Changing a nanobody against a redox-active disulfide protein from Geobacteraceae

The target was a redox-active disulfide protein from Geobacteraceae, or possibly one domain of it: MKIEVLGTGCVDCITLYENTKKALAESGKQGEVLKVVEISSMLKYGITSLPALVIDGQLTCSGKLLSVAEIKGMI

The starting binder was a 120-residue nanobody (VHH): QVQLQESGGGLVQAGGSLRLSCAASGSTSYIDAFGWYRQAPGKEREQVAGIYFGNRIDYADSVKGRFTISRDNDTVYLQMNSLKPEDTAVYYCAALARPRSPSGRAKLYWGQGTQVTVSS

Predicted complex (target, then binder):
């Protein structure tokens, strides 16, 4: 599976990225977590607020910080 | 709130040059990234160039070597050289801006666009 964490250098963006890596590792599933800063990715998914989480090309949240447990429930 | 105002568009002959400018104004914010995008009639909006914190710069393959993005504080520029008819589009400035607070979250802002027309 491919997980994109859209964010800048803000605290919530960094935290979402770390929570996502931990959730994937704890799930035991194969995949990768990418940190994405490009505006073009926001345009592609219709995102206007960061941080955002895209799982296998599907936007799952934007403008919100998710916990490890919440992310595990989505993957 | 951030407002983006583009300028510098117009009509130019193929092989010519234009310089686009985009000034950001409004409430005091960190601007984490600027980008230039374009949309031709009947096509989807596409990235032309982006400039991000840490001085990372990206270009679309179709403009590499011809276009140059640069930034001076809250103004971003696009120098467009060796223009081709296929560069004809409305060019949009985009910015990722966040408030000056530890928990500030970035929002994406767009300009109104400026027309660039390249005649053969």
């Amino acid at each position: 599976m491919k997980i994109e964490v859209l964010g800048t250098g803000c605290v919530d963006c960094i935290t979402l990225y770390e929570n996502t890596k931990k959730a994937l590792a704890e799930s035991g599933k194969q995949g990768e977590v990418l940190k994405v800063v490009e505006i073009s990715s926001m345009l592609k998914y219709g995102i206007t607020s960061l941080p955002a989480l895209v799982i296998d090309g599907q936007l799952t949240c934007s403008g919100k910080l998710l916990s490890v447990a919440e992310i595990k429930g989505m993957i | 709130q951030v407002q983006l105002q583009e300028s510098g568009g117009g009509l130019v002959q193929a092989g010519g040059s234009l310089r686009l400018s985009c000034a950001a104004s409004g409430s005091t914010s960190y601007i984490d990234a600027f980008g230039w995008y374009r949309q031709a009639p009947g096509k989807e909006r596409e990235q032309v160039a982006g400039i991000y914190f840490g001085n990372r710069i990206d270009y679309a393959d179709s403009v590499k070597g011809r276009f140059t993005i640069s930034r001076d504080n809250d103004t971003v520029y696009l120098q467009m050289n060796s223009l081709k008819p296929e560069d004809t589009a409305v060019y949009y400035c985009a910015a990722l801006a966040r408030p000056r607070s530890p928990s500030g979250r970035a929002k994406l802002y767009w300009g109104q666009g400026t027309q660039v027309t390249v005649s053969s």

All structures and outcomes here were predicted by computer, and none was measured in a lab. Numbering runs sequentially along each chain rather than following an antibody scheme.

The site included a hydrophobic helical patch on the target, I39, M42 and L43, with S40 and the acidic E38 alongside. Target loops supplied T48 to P51 and G63 to L65, while G7 to C13 ran from a loop into a helix. In the starting binder, framework residues Y37, R45 and W110 covered the hydrophobic patch with help from CDR3. Binder A106 and L108 formed backbone hydrogen bonds with target L50 and T48, and binder R56 and R105 made salt bridges to target E38 and D12. Each trial was built on the running best and compared with it.

Trial 1, L96A in CDR3, ranked worse than the start. The leucine had rested against target I39, M42 and L50, and with alanine the binder could not be placed reliably. Shortening the side chain that much probably left a hollow in a hydrophobic part of the interface.

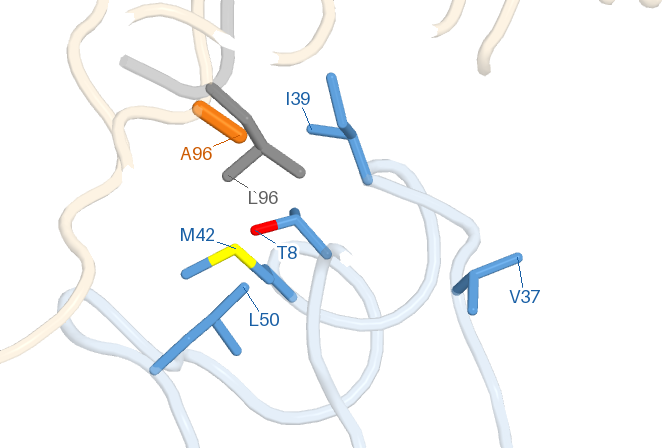
L96A beside target T8, V37, I39, M42 and L50, with the old side chain gray, the new one orange and target residues blue. The close-ups each come from a single predicted structure, whose polar contacts are dashed; the text goes by what most predictions agree on, which may be fewer bonds.

Trial 2 combined F34Y+F53G+R56Y and was predicted to impair binding. Binder F34 had only grazed target I39, and binder F53 had no lasting contact, but R56 had paired with target E38. Tyrosine cannot replace that positive charge. This was a plausible cause, although three changes and an uncertain complex left it unproven.

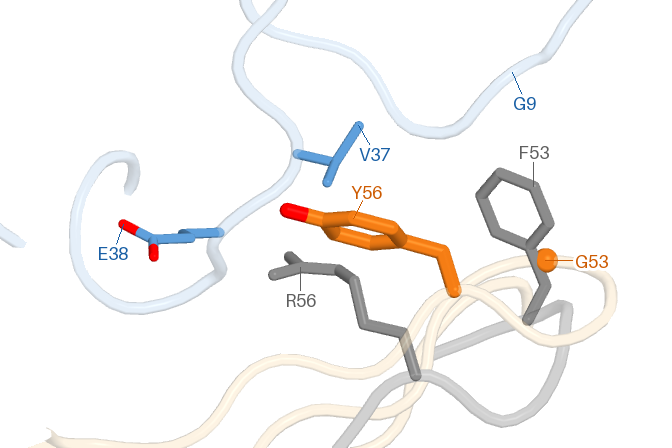
R56Y and F53G near target G9, V37 and E38.

With F34V+R105N+L108V in trial 3, the design was less likely to bind, by the model. It removed the charge facing target D12 and shortened the leucine that lay against target I39, M42 and T48. It also shrank binder F34, which may have supported the nanobody's own loops. No dependable complex emerged to show which mattered.

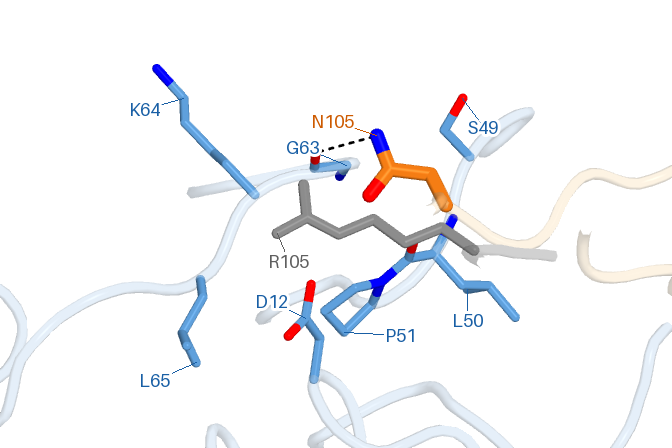
R105N with target D12, P51, G63 and K64.

Trial 4, F34G+A106D+K107G, ranked worse, so the start remained the running best. Binder A106 had sat against target L50, while binder K107 had brushed target T48 and S49. The new binding mode was unresolved. Two glycines could have loosened the binder, or the short, charged aspartate could have fitted poorly beside a leucine.

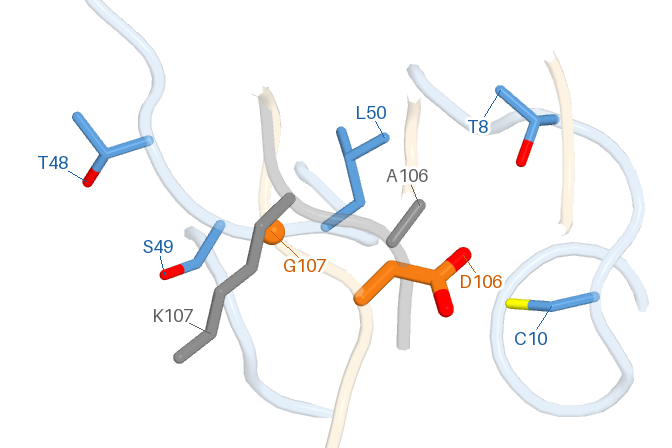
A106D and K107G near target T8, C10, T48, S49 and L50.

Trial 5 made A94I+L96V+G104A, which was predicted to improve binding and became the running best. Binder I94 reached target L43 as well as I39, V96 touched target T8 and I39, and A104 had no stable partner. Binder Y52 gained a hydrogen bond to the backbone of target I39, L108 traded target I39 for L50, and binder R105 lost its contacts with target P51 and G63. The hydrophobic center seemed to have repacked, but no single change could be credited.

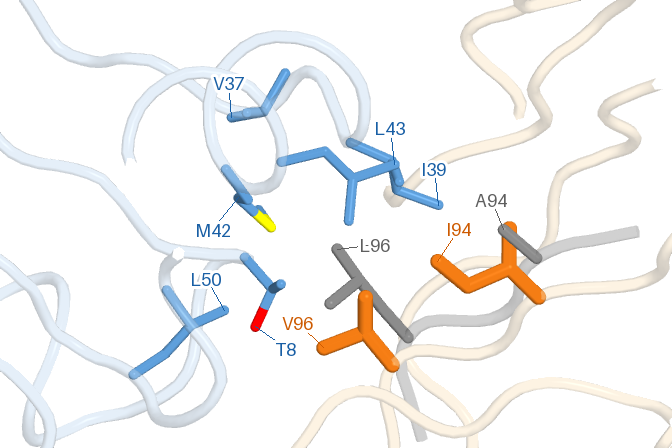
L96V and A94I against target T8, I39, M42, L43 and L50.

In trial 6, S29F+F53P ranked better and was carried forward. Binder position 29 stayed free of lasting contacts, and position 53 only skimmed target T8 before and after. Further away, binder R105 settled against target P51 and K64, and binder K107 against target S49. The changed residues' own contacts did not explain the gain, so an effect on loop shape was one possibility.

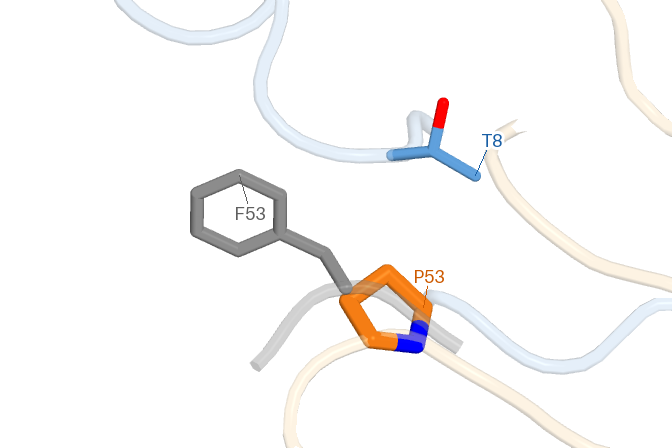
F53P near target T8.

Trial 7 was D32P in CDR1, and by the model it made the design more likely to bind. Proline stayed against target T8 but gave up the aspartate's hydrogen bond, and binder V96 lost its contact with the same threonine. Since no contact was gained, the benefit may have come from stiffening CDR1 or from removing a charge that was costly to bury. P32 was kept.

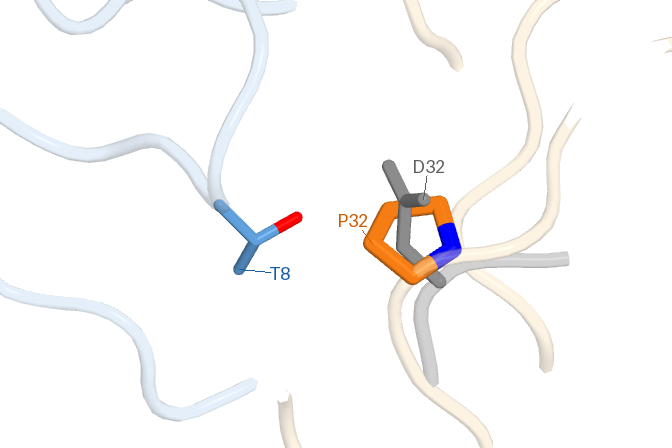
D32P beside target T8.

A106E, in trial 8, was predicted to improve binding and joined the running best. Glutamate preserved the packing and backbone hydrogen bond with target L50, while adding a hydrogen bond to target T8 and contact with target C10. Binder V96 also regained target T8. The longer side chain apparently let one residue hold two target loops, one through its backbone and the other through its polar tip.

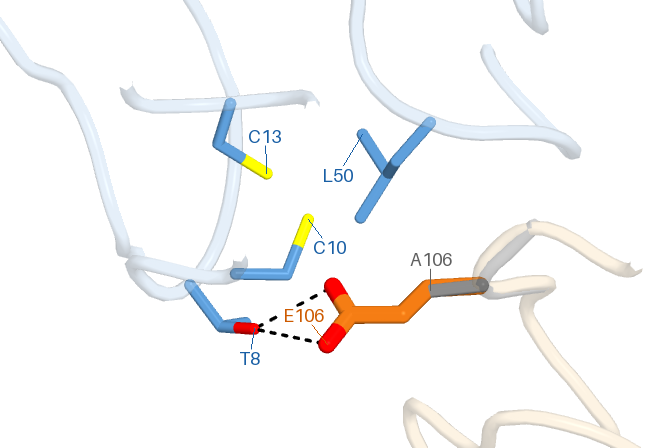
A106E among target T8, C10, C13 and L50.

Trial 9, P32D+I94A+S103R, ranked far worse. The restored aspartate hardly reached target T8, the alanine kept target I39 but not L43, and the arginine only grazed target D12. Binder L108 shifted from target L43 and L50 to I39, and added framework contacts with target S40 and L43 did not compensate. This trial alone could not divide the blame.

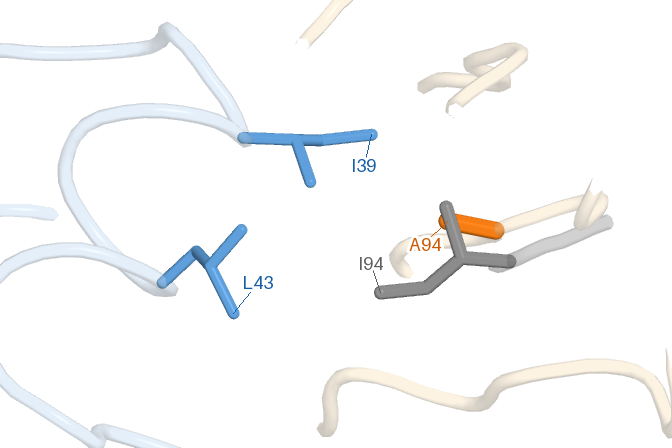
I94A beside target I39 and L43.

Trial 10 applied just P32D+I94A, and the design was far less likely to bind, by the model. Both positions lost the same contacts as before, and binder L108 came away from target M42 and L43. S103R was therefore not needed for a large drop, though the other two changes were still confounded.

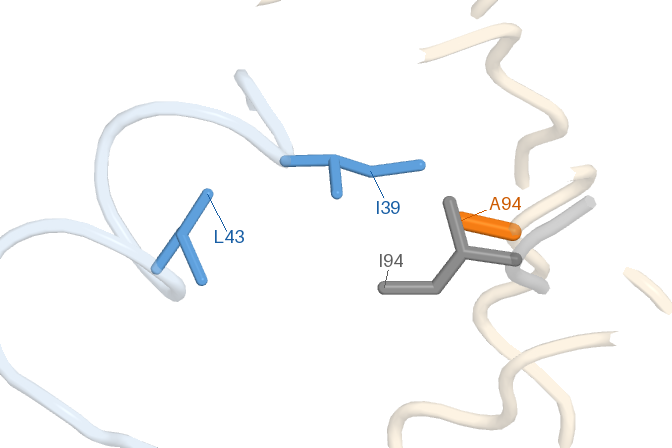
I94A with target I39 and L43.

In trial 11, P32D+K107N was predicted to impair binding greatly. Asparagine formed a hydrogen bond with target S49, where lysine had simply leaned against it, and binder E106 gained one to the backbone of target T8. However, binder D32 again made only marginal contact with that threonine, and L108 lost target L43. Suspicion fell on P32D, which all three large drops shared.

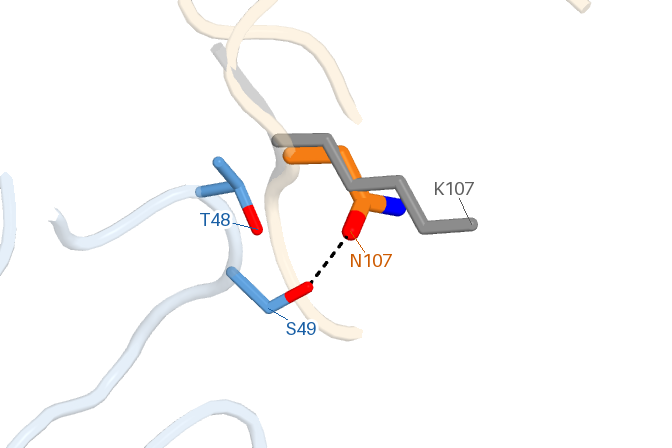
K107N beside target T48 and S49.

Trial 12 changed three neighbors, E106Q+K107R+L108F, and ranked far worse. Glutamine reproduced the glutamate's contacts, while arginine only brushed target T48 and S49. Phenylalanine touched more of the target, adding I39 and I47, but lost the backbone hydrogen bond to target T48. The bulky ring may have pried the two backbones apart, although losing the charge at binder position 106 could also have mattered.

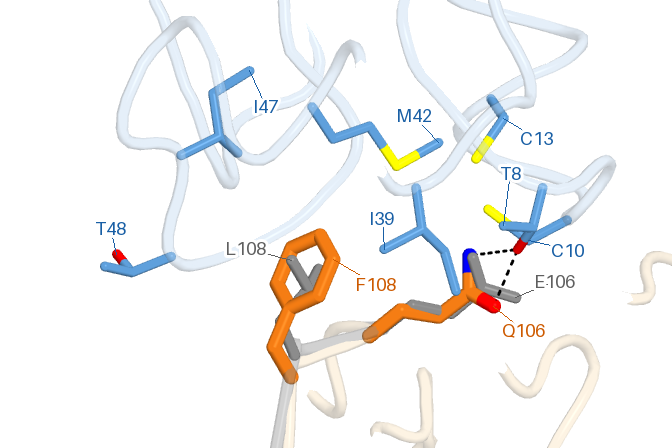
L108F and E106Q with target T8, C10, I39, M42, I47 and T48.

P32D alone, in trial 13, left the design far less likely to bind, by the model. The aspartate scarcely met target T8 and did not recover its original hydrogen bond, and binder K107 slipped off target S49. This change was thus sufficient for a large drop like those in trials 9 to 11, which consequently said little against its companions.

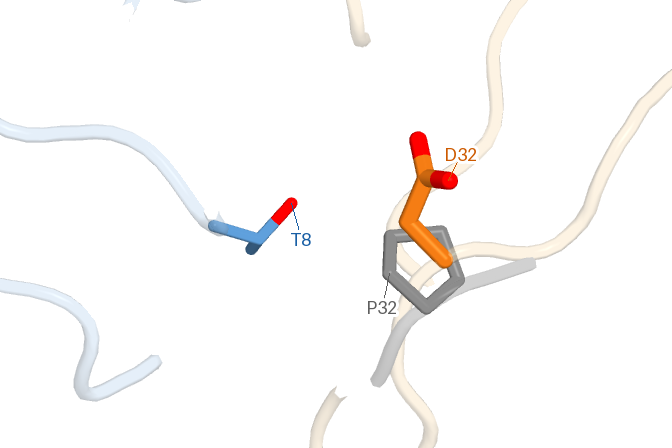
P32D beside target T8.

Trial 14, Y52F in CDR2, was predicted to impair binding severely. The ring still lay against target E38 and I39, but it lost target V37 and the hydrogen bond to the backbone of target I39. Only a hydroxyl had been removed, which suggested that this group anchored the ring at the edge of the hydrophobic patch.

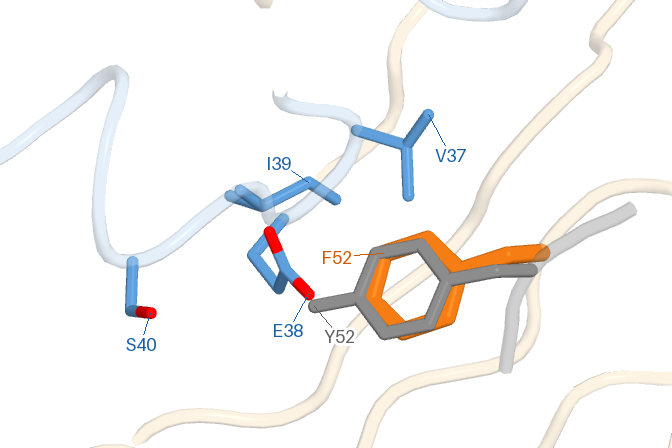
Y52F with target V37, E38, I39 and S40.

Trial 15 tried Y52S, which ranked far worse. Serine hydrogen-bonded to the backbone of target V37 and I39 but offered none of the ring's packing. New contacts from binder Q47 and R98 did not rescue it. Taken with the phenylalanine result, this implied that the position needed both the ring and the hydroxyl.

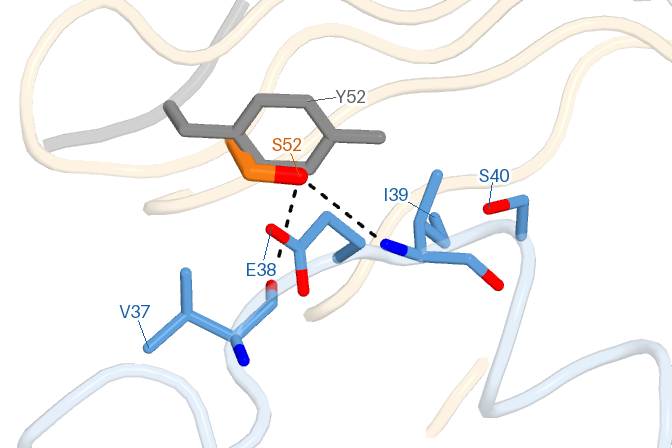
Y52S with target V37, E38, I39 and S40.

With R105N in trial 16, the design ranked about the same, and the running best was still the one from trial 8. Arginine had made a salt bridge to target D12 and touched target K64. Asparagine instead sat against target G63 and hydrogen-bonded to its backbone. The salt bridge thus looked replaceable, perhaps because one polar contact offset the other.

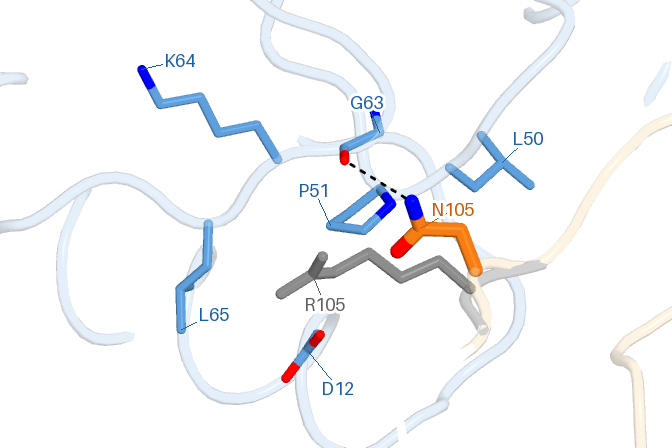
R105N near target D12, G63, K64 and L65.

Trial 17, P102R+K107N, was predicted to improve binding, and both changes were kept. Binder position 102 had no persistent contact as either residue, whereas N107 again hydrogen-bonded to target S49, this time with binder P32 present. Binder R98 also met target C10, binder A104 formed a backbone hydrogen bond with target D12, and binder E106 bonded to the backbone of target T8. CDR3 seemed better seated overall, though either change could have been responsible.

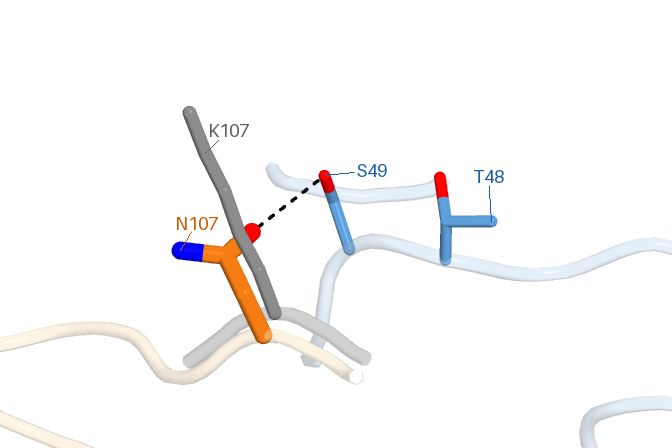
K107N with target T48 and S49.

Trial 18 introduced I94A+S103P+A104D, ranked better and became the running best. Serine had only skimmed target C10 and V11, but proline nestled against target V11 and made a backbone hydrogen bond with it. Binder D104 retained the backbone bond to target D12. Binder positions 94 and 108 both lost target L43, which binder R45 now covered, and binder D58 came close to the like-charged target E38. Proline may have fixed the loop in a useful shape, but it was not tested alone. Isoleucine at binder position 94 was evidently dispensable in this combination.

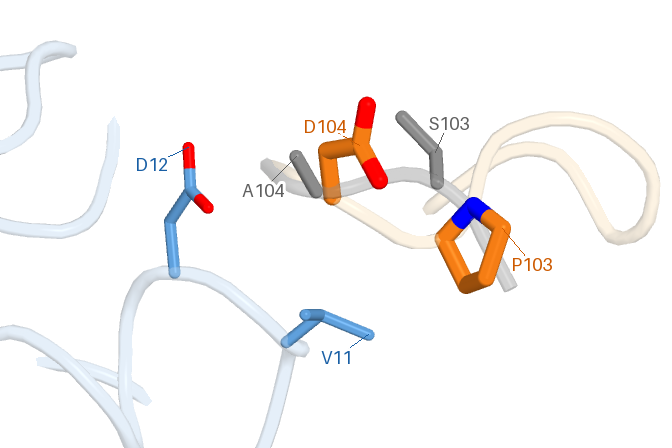
A104D and S103P beside target V11 and D12.

Trial 19, E106V, made the design far less likely to bind, by the model. Glutamate had been hydrogen-bonding to both the side chain and backbone of target T8 while lying against target C10, C13 and L50. With valine, no reliable arrangement of the complex was found. A short, branched, nonpolar side chain cannot make those bonds to the threonine, and it may also have disturbed the backbone pairing with target L50.

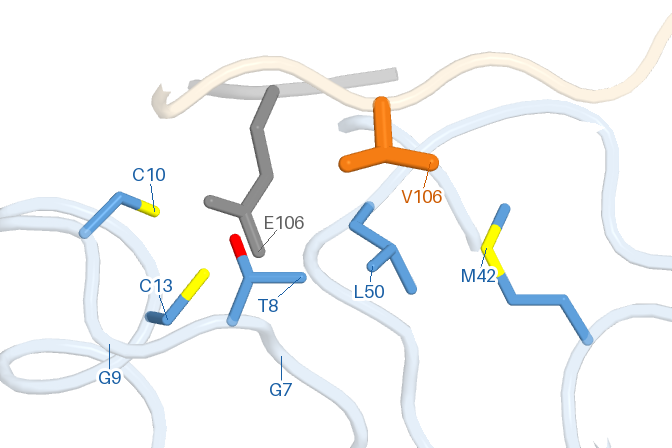
E106V among target T8, C10, C13 and L50.

The overall best was the design from trial 18, which ranked far better than the start and carried S29F+D32P+F53P+L96V+P102R+S103P+G104D+A106E+K107N. Its sequence was: QVQLQESGGGLVQAGGSLRLSCAASGSTFYIPAFGWYRQAPGKEREQVAGIYPGNRIDYADSVKGRFTISRDNDTVYLQMNSLKPEDTAVYYCAAVARPRSRPDRENLYWGQGTQVTVSS

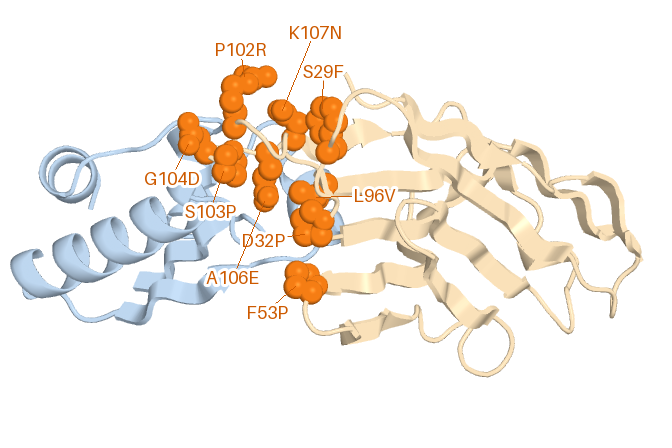
The final complex, with the target pale blue, the binder pale orange and side chains that differ from the start as orange spheres.

For this target, the predictions favored a hydrophobic cover over I39, M42 and L43, supplied by binder Y37, R45, A94, V96, L108 and W110. Around it, they favored a CDR3 whose backbone paired with the target's, binder positions 103, 104, 106 and 108 meeting target V11, D12, L50 and T48 respectively. The clearest side-chain preferences in the binder were proline at 32 against target T8, tyrosine at 52 for both packing and hydrogen bonding, and glutamate at 106 to reach from target L50 to T8. Binder P103, N107 and the R56 salt bridge to target E38 had support only from combined changes, while binder position 105 accepted either arginine or asparagine.

The predictions disfavored aspartate at binder position 32, losing either the ring or the hydroxyl at 52, alanine at 96 and valine at 106. Less certainly, they also disfavored a bulky ring at 108, where broader packing came with the loss of a backbone hydrogen bond to the target.